# Nanobody design review: an SRPBCC family protein

The target is an SRPBCC family protein from the Bacteroidota/Chlorobiota group.

Target sequence: MKLSFIINKPANIIFDYLTDMQKFVSVHPVITKINPIENNTYLVYETLKIGFIPISFTYPVTVESNRVEKTITIRATVMRLTNIEMNFIIKEDKAFCIVEETIHFQSPLPLQSIMESIFKKQHRLLFNNIELLP

Starting nanobody, numbered sequentially along the chain: QVQLQESGGGLVQPGGSLRLSCAASGFTISESFMSWVRQAPGEGREWVSSITKGVGITYYADSVKGRFTIARDNVKNTLYLLMDSLKSDDTAVYYCARGRGVRVEYVDSWGQGTQVTVSS

Structure prediction before any mutation:
């Protein structure tokens, strides 16, 4: 799946929100806490609402980034069944940035379209929050 | 069960100050986007201020920037709005709101509101 976002913010600010875990938590719609494990590995705590029922879960994430190239790779294993790889590249275009995201899902369950819908919604709100904050 | 209860409204003269409180229960206030939204008589709801999750980044509508301060007490699980230099245009019912974003499009819980009236 590929996503693209136009964001009226400097590329370094966007990069900081995506790579500083305190900033990332502060703007993410559903992640409640992120704890470091070691090096570039983190334990992510998330609460989703399915209907009116809150479901909380945790999963490990690795984050690799390059500030010069403005690239970020996030890998997660959710519920021990789904492997997710997200690749971001931040491109500057004069007065704004274009953030391009590629998401790969690997799961034994036929949930890809549901997961794509969830990620589109969450990441649209994530980048909207980043754009609107100082 | 999520509940939000506002208090601290009242009648003040122009130039006066008030502190609004919103006691939260059923969730940890620092794990949600929290907002103040106001509604003047005969008008729609107007976003006033928000504080984000975690470290708490604050953000304000242009109409209140420099006069209002949003704050959070994580021990008391309470949101505040400190209002200074009040004007007649600030007269409204003020609502506490919980959501998932800076804008109010993802609000999932509202308080009952507290009346603020600014008049001579």
């Amino acid at each position: 799946m590929k996503l693209s976002f136009i964001i009226n913010k400097p590329a370094n600010i966007i990069f900081d929100y995506l790579t500083d875990m305190q900033k990332f938590v502060s703007v993410h719609p559903v992640i409640t806490k992120i704890n470091p494990i070691e090096n570039n590995t983190y334990l992510v705590y998330e609460t989703l609402k399915i209907g009116f029922i809150p479901i909380s879960f945790t999963y490990p994430v690795t984050v690799e980034s390059n500030r010069v190239e403005k690239t970020i790779t996030i890998r997660a294993t959710v519920m021990r069944l789904t492997n997710i790889e997200m690749n971001f590249i931040i491109k500057e275009d004069k007065a704004f940035c274009i953030v391009e995201e590629t998401i790969h899902f690997q799961s034994p369950l036929p949930l890809q379209s549901i997961m794509e819908s969830i990620f589109k919604k969450q990441h649209r709100l994530l980048f909207n929050n980043i754009e609107l904050l100082p | 069960q999520v509940q939000l209860q506002e208090s601290g409204g009242g009648l003040v003269q122009p130039g006066g100050s008030l502190r609004l409180s919103c006691a939260a229960s059923g969730f940890t206030i620092s794990e949600s986007f929290m907002s103040w939204v106001r509604q003047a008589p005969g008008e729609g709801r107007e976003w006033v201020s928000s504080i984000t999750k975690g470290v708490g980044i604050t953000y304000y509508a242009d109409s209140v920037k420099g006069r209002f301060t949003i704050a959070r007490d994580n021990v008391k699980n309470t949101l505040y709005l400190l209002m200074d230099s009040l004007k007649s245009d600030d007269t409204a019912v003020y609502y506490c709101a919980r959501g998932r974003g800076v804008r109010v499009e993802y609000v999932d819980s509202w308080g009952q509101g507290t009346q603020v009236t600014v008049s001579s």

All structures and mutation effects here come from computation, not from experiment.

## The binder at target His28 to Ile31

The first mutant combines p.Lys53Trp in the binder's CDR2 with p.Arg100Ile in CDR3, and the modelled interface deteriorates. In the parent sequence, Lys53 hydrogen-bonds to the backbone of target His28 and Ile31, while Arg100 rests against Pro29 in the same target loop. The mutant cannot be placed reliably. Tryptophan probably cannot reproduce the bonds of lysine's amino group, though either mutation could be responsible.

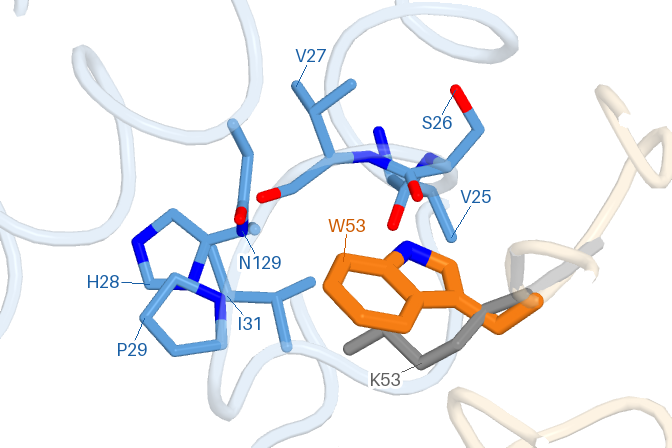
p.Lys53Trp laid onto the parent pose near target His28 and Ile31, with the old side chain gray, the new one orange and target residues blue. Here and below, any dashes link polar atoms that lie close in one sampled model; the text counts only contacts that most of the models share.

Pairing p.Lys53Val with CDR3's p.Asp108Lys is expected to hurt, and again no dependable pose emerges. Valine has no side-chain donor for the target backbone. Binder Asp108 only grazes target Lys49, but a lysine there might add repulsion. The starting design remains the parent sequence.

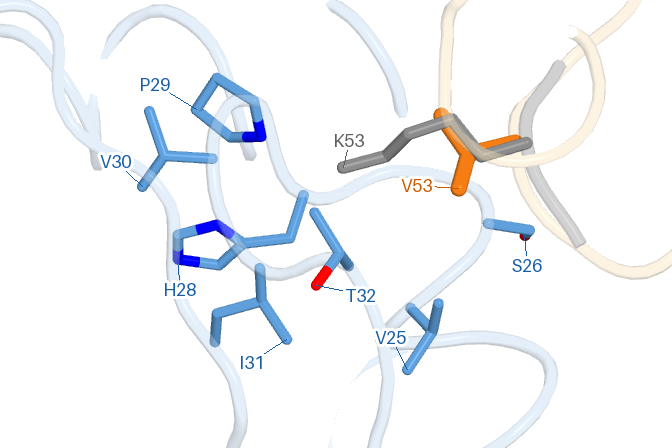
p.Lys53Val laid onto the parent pose, with target His28, Pro29 and Ile31.

## The patch around target Leu132 and Leu133

With p.Val102Leu in CDR3, predicted affinity is essentially unchanged. Leucine keeps the backbone hydrogen bond to target Asn129 and the contact with Leu133, and also reaches Leu132. Meanwhile, binder Ile57 loses touch with target Pro134. The gain and loss may cancel, and the mutation is not kept.

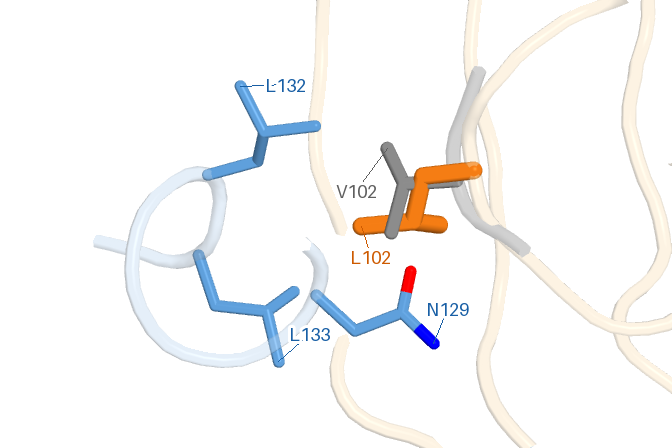
p.Val102Leu beside target Asn129, Leu132 and Leu133.

Together, p.Tyr59Trp, p.Arg103His and p.Asp108Ile are predicted to destabilize the complex. In the parent sequence, CDR2's Tyr59 lies against target Leu132 and Leu133, CDR3's Arg103 also meets Leu132, and Asp108 sits at the fringe by target Lys49. A bulkier ring may fit the leucine patch poorly, but the mutant's placement is uncertain and the causes cannot be separated.

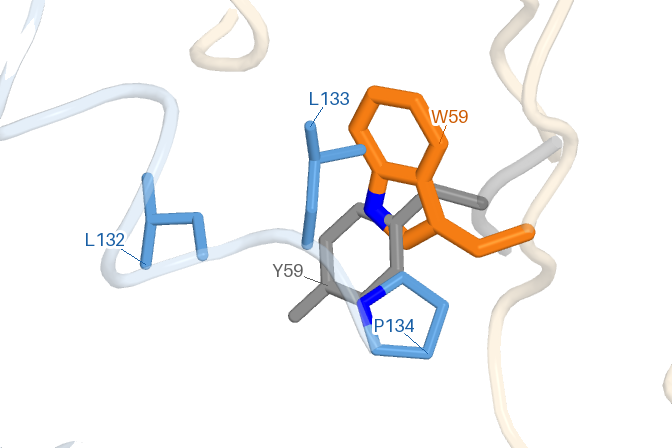
p.Tyr59Trp beside target Leu132, Leu133 and Pro134.

The single CDR2 mutation p.Ile57Tyr decreases predicted affinity. Isoleucine nestles against target Tyr17, Leu133 and Pro134, whereas the tyrosine mutant has no trustworthy pose. A large, rigid ring may be too much for this space. The parent sequence stands.

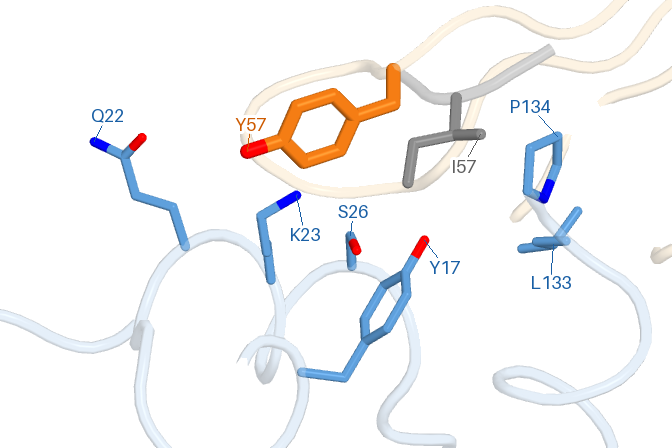
p.Ile57Tyr among target Tyr17, Ser26, Leu133 and Pro134.

## Along target Gln22 to Thr32

With p.Arg100Gln in CDR3, the modelled interface improves. Glutamine preserves the contact with target Pro29 and adds a backbone hydrogen bond to target Asn129, while binder Glu31 settles against target Thr32. A shorter, neutral side chain may sit more easily near target Lys49, although that is an inference. This mutant becomes the parent sequence.

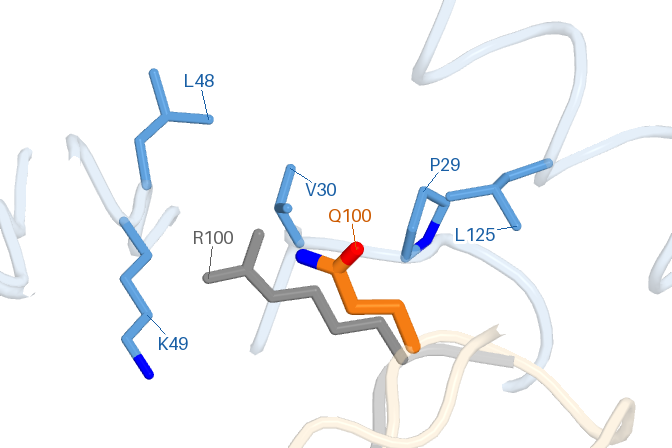
p.Arg100Gln with target Pro29, Val30 and Lys49.

The next mutant carries p.Gly54His and p.Val55Leu in CDR2 with p.Asp108Glu in CDR3, and predicted affinity increases sharply. Gly54 has no lasting contact, but histidine leans on target Val25 and hydrogen-bonds to the backbone of Thr32. Val55 meets only target Gln22, while the longer leucine extends along that helix to Lys23 and Ser26, with a backbone hydrogen bond to the latter. Glu108 merely brushes target Lys49.

Elsewhere, binder Lys53 gains contact with target Ser26, and binder Thr52 and Val102 let go of target Leu133. Broader coverage by CDR2 is a plausible explanation, though no mutation is tested alone. All three pass into the parent sequence.

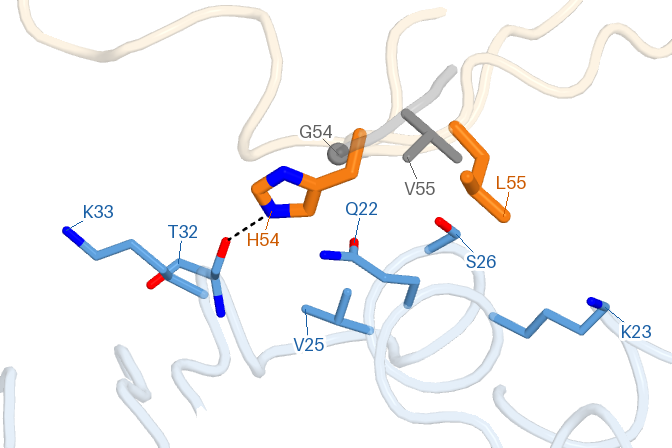
p.Val55Leu and p.Gly54His with target Gln22, Lys23, Val25, Ser26 and Thr32.

## CDR3 and CDR1 contacts

Combining p.Val102Ser and p.Tyr106Glu is expected to hurt badly. In the parent sequence, these CDR3 residues cover target Leu132 and Leu125, respectively, and the mutant yields no reliable arrangement. A small hydroxyl and a carboxylate are probably poor partners for these helical leucines, though their separate effects are unknown. Neither is kept.

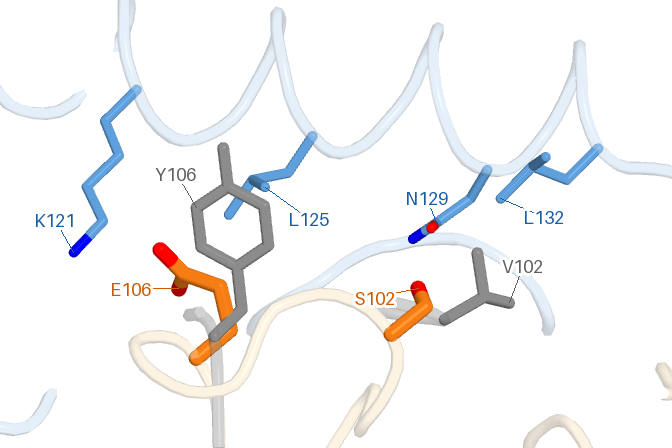
p.Tyr106Glu and p.Val102Ser with target Lys121, Leu125, Asn129 and Leu132.

In CDR1, p.Glu31Asp is predicted to destabilize the complex. The charge stays the same, but aspartate is a methylene shorter and scarcely reaches target Thr32, where glutamate makes steady contact. Reach appears to matter, and a new hydrogen bond from binder Lys53 to the backbone of target Val25 does not compensate.

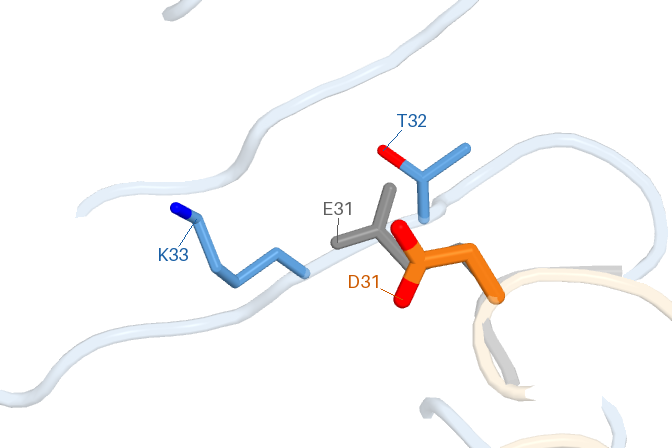
p.Glu31Asp beside target Thr32 and Lys33.

When p.Glu31Asp comes with the reversion p.Gln100Arg, the modelled interface deteriorates relative to the parent sequence. Contact with target Thr32 fades as before, and binder Lys53 again bonds to target Val25. Arginine touches target Pro29 and Val30 and retains the backbone bond to Asn129, so that bond does not require glutamine. Because Asp31 is unfavorable alone, arginine's share is unclear. The binder keeps Glu31 and Gln100.

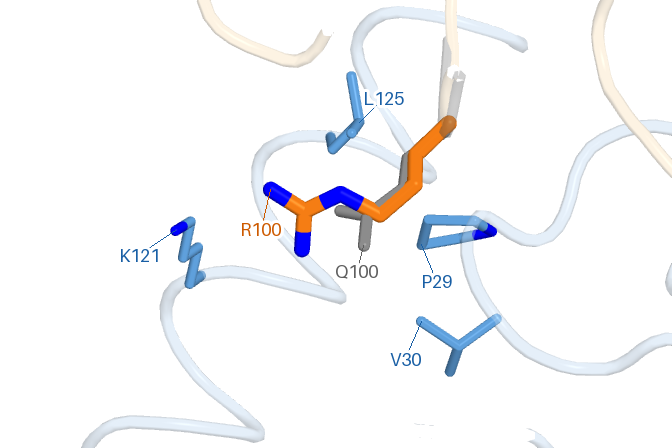
p.Gln100Arg with target Pro29, Val30, Lys121 and Leu125.

## Binder position 53 and the target backbone

On its own, p.Lys53Ser greatly decreases predicted affinity. Lysine lies against target Ser26, shares a backbone hydrogen bond with it, and bonds to the backbone of target His28 and Ile31. The serine mutant cannot be positioned with any certainty. Although serine can donate a hydrogen bond, it is uncharged and probably too short to bridge this loop.

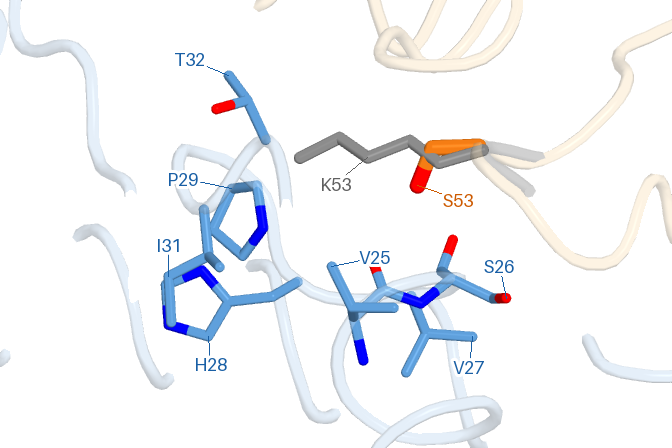
p.Lys53Ser laid onto the parent pose, with target Ser26, His28 and Ile31.

At the same position, p.Lys53Leu is predicted to destabilize the complex severely, and the pose is again unresolved. Leucine offers hydrocarbon bulk but no side-chain donor for target His28 and Ile31. Taken with serine, this suggests that the site needs both lysine's length and its charged tip. Lys53 stays in the parent sequence.

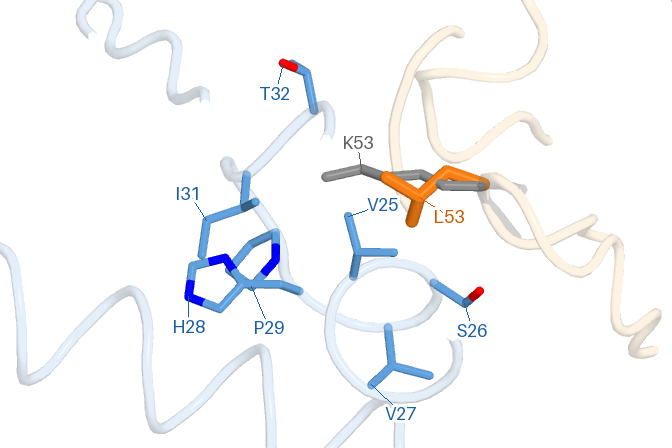
p.Lys53Leu laid onto the parent pose, near target Ser26, His28 and Ile31.

## Across the three binding loops

The CDR3 mutation p.Val104Pro is expected to hurt. Neither residue makes a persistent contact with the target, so contacts do not explain the result. Proline may restrict the loop's shape, and valine is retained.

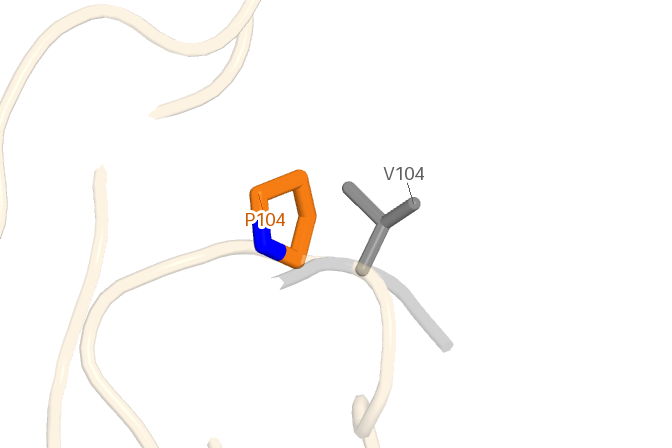
p.Val104Pro, with no target residue close enough to be drawn.

With p.Ile57Gln in CDR2 and p.Arg103Gly in CDR3, the modelled interface improves greatly. Glutamine stays against target Leu133, gives up Pro134, and forms hydrogen bonds to Tyr17 and Ser26. Its amide seems well suited to a site where hydroxyl groups border a hydrophobic patch.

Glycine gives up arginine's contact with target Leu132, but may let CDR3 relax. Binder Glu108 gains a backbone hydrogen bond to target Lys49, while binder Phe33 loses target Val27. The credit cannot be divided between the mutations, and both enter the parent sequence.

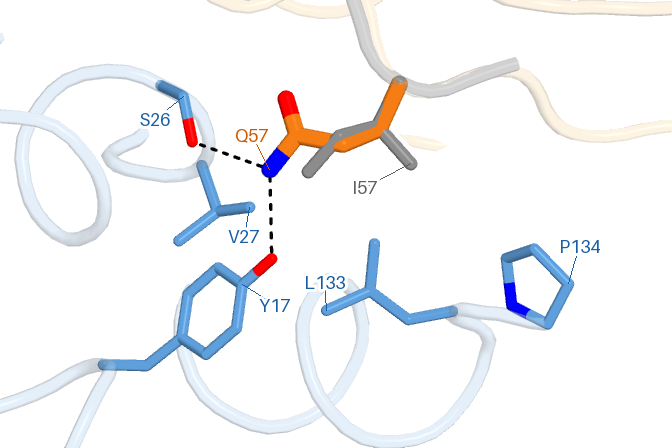
p.Ile57Gln among target Tyr17, Ser26 and Leu133.

Introducing p.Phe33Ser in CDR1 with p.His54Val in CDR2 makes predicted affinity decrease steeply. Phenylalanine rests on target Asn129, whereas serine only skims target Ser26. Valine keeps histidine's contact with target Val25 but loses the bond to Thr32.

The backbone bonds from binder Lys53 to target Ser26 and from binder Glu108 to target Lys49 also disappear, and binder Arg98 comes near the like-charged Lys49. New contacts of binder Lys53 and Tyr59 with target Val25 and Pro134, respectively, do not make up the difference. Losing either ring could be the cause, and neither mutation is kept.

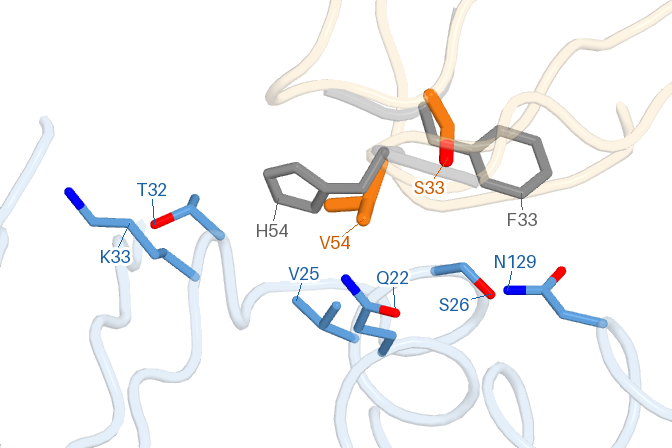
p.His54Val and p.Phe33Ser with target Val25, Ser26, Thr32 and Asn129.

## The whole interface

The best design carries p.Gly54His, p.Val55Leu, p.Ile57Gln, p.Arg100Gln, p.Arg103Gly and p.Asp108Glu. Its interface is modelled with confidence, and its predicted affinity is far above that of the starting nanobody.

Final sequence: QVQLQESGGGLVQPGGSLRLSCAASGFTISESFMSWVRQAPGEGREWVSSITKHLGQTYYADSVKGRFTIARDNVKNTLYLLMDSLKSDDTAVYYCARGQGVGVEYVESWGQGTQVTVSS

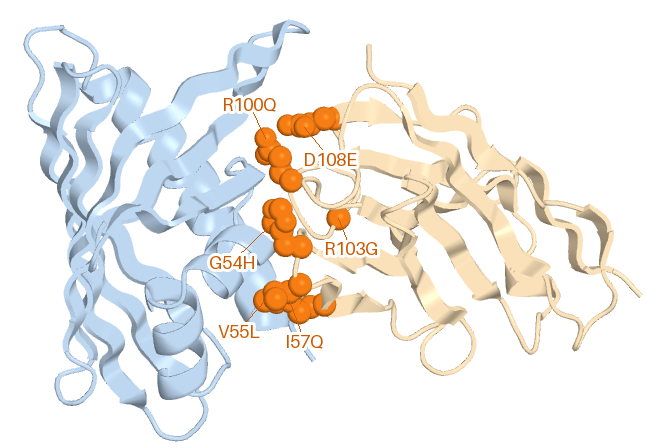
The final complex, with the target pale blue, the binder pale orange and side chains that differ from the start as orange spheres.

The predictions favor a binder whose CDR2 combines hydrogen bonding with close packing. Lys53 has the clearest support, reaching the backbone of target His28 and Ile31. Around it, the favored set is His54 against target Val25 and Thr32, Leu55 along the target helix at Gln22 to Ser26, and Gln57 bonding to target Tyr17 and Ser26, although each comes from a combined mutant, as do Gly103 and Glu108.

Elsewhere, the models favor neutral Gln100 by target Pro29 and the full length of Glu31 at target Thr32. They also support keeping aromatic or hydrophobic side chains at binder positions 33, 59, 102 and 106, over target Leu125, Asn129, Leu132 and Leu133, with valine and leucine about equal at 102.

The predictions argue against replacing binder Lys53, shortening Glu31, or placing tyrosine at 57 or proline at 104. On the evidence of paired mutations only, they also disfavor Ser102 with Glu106, and Ser33 with Val54.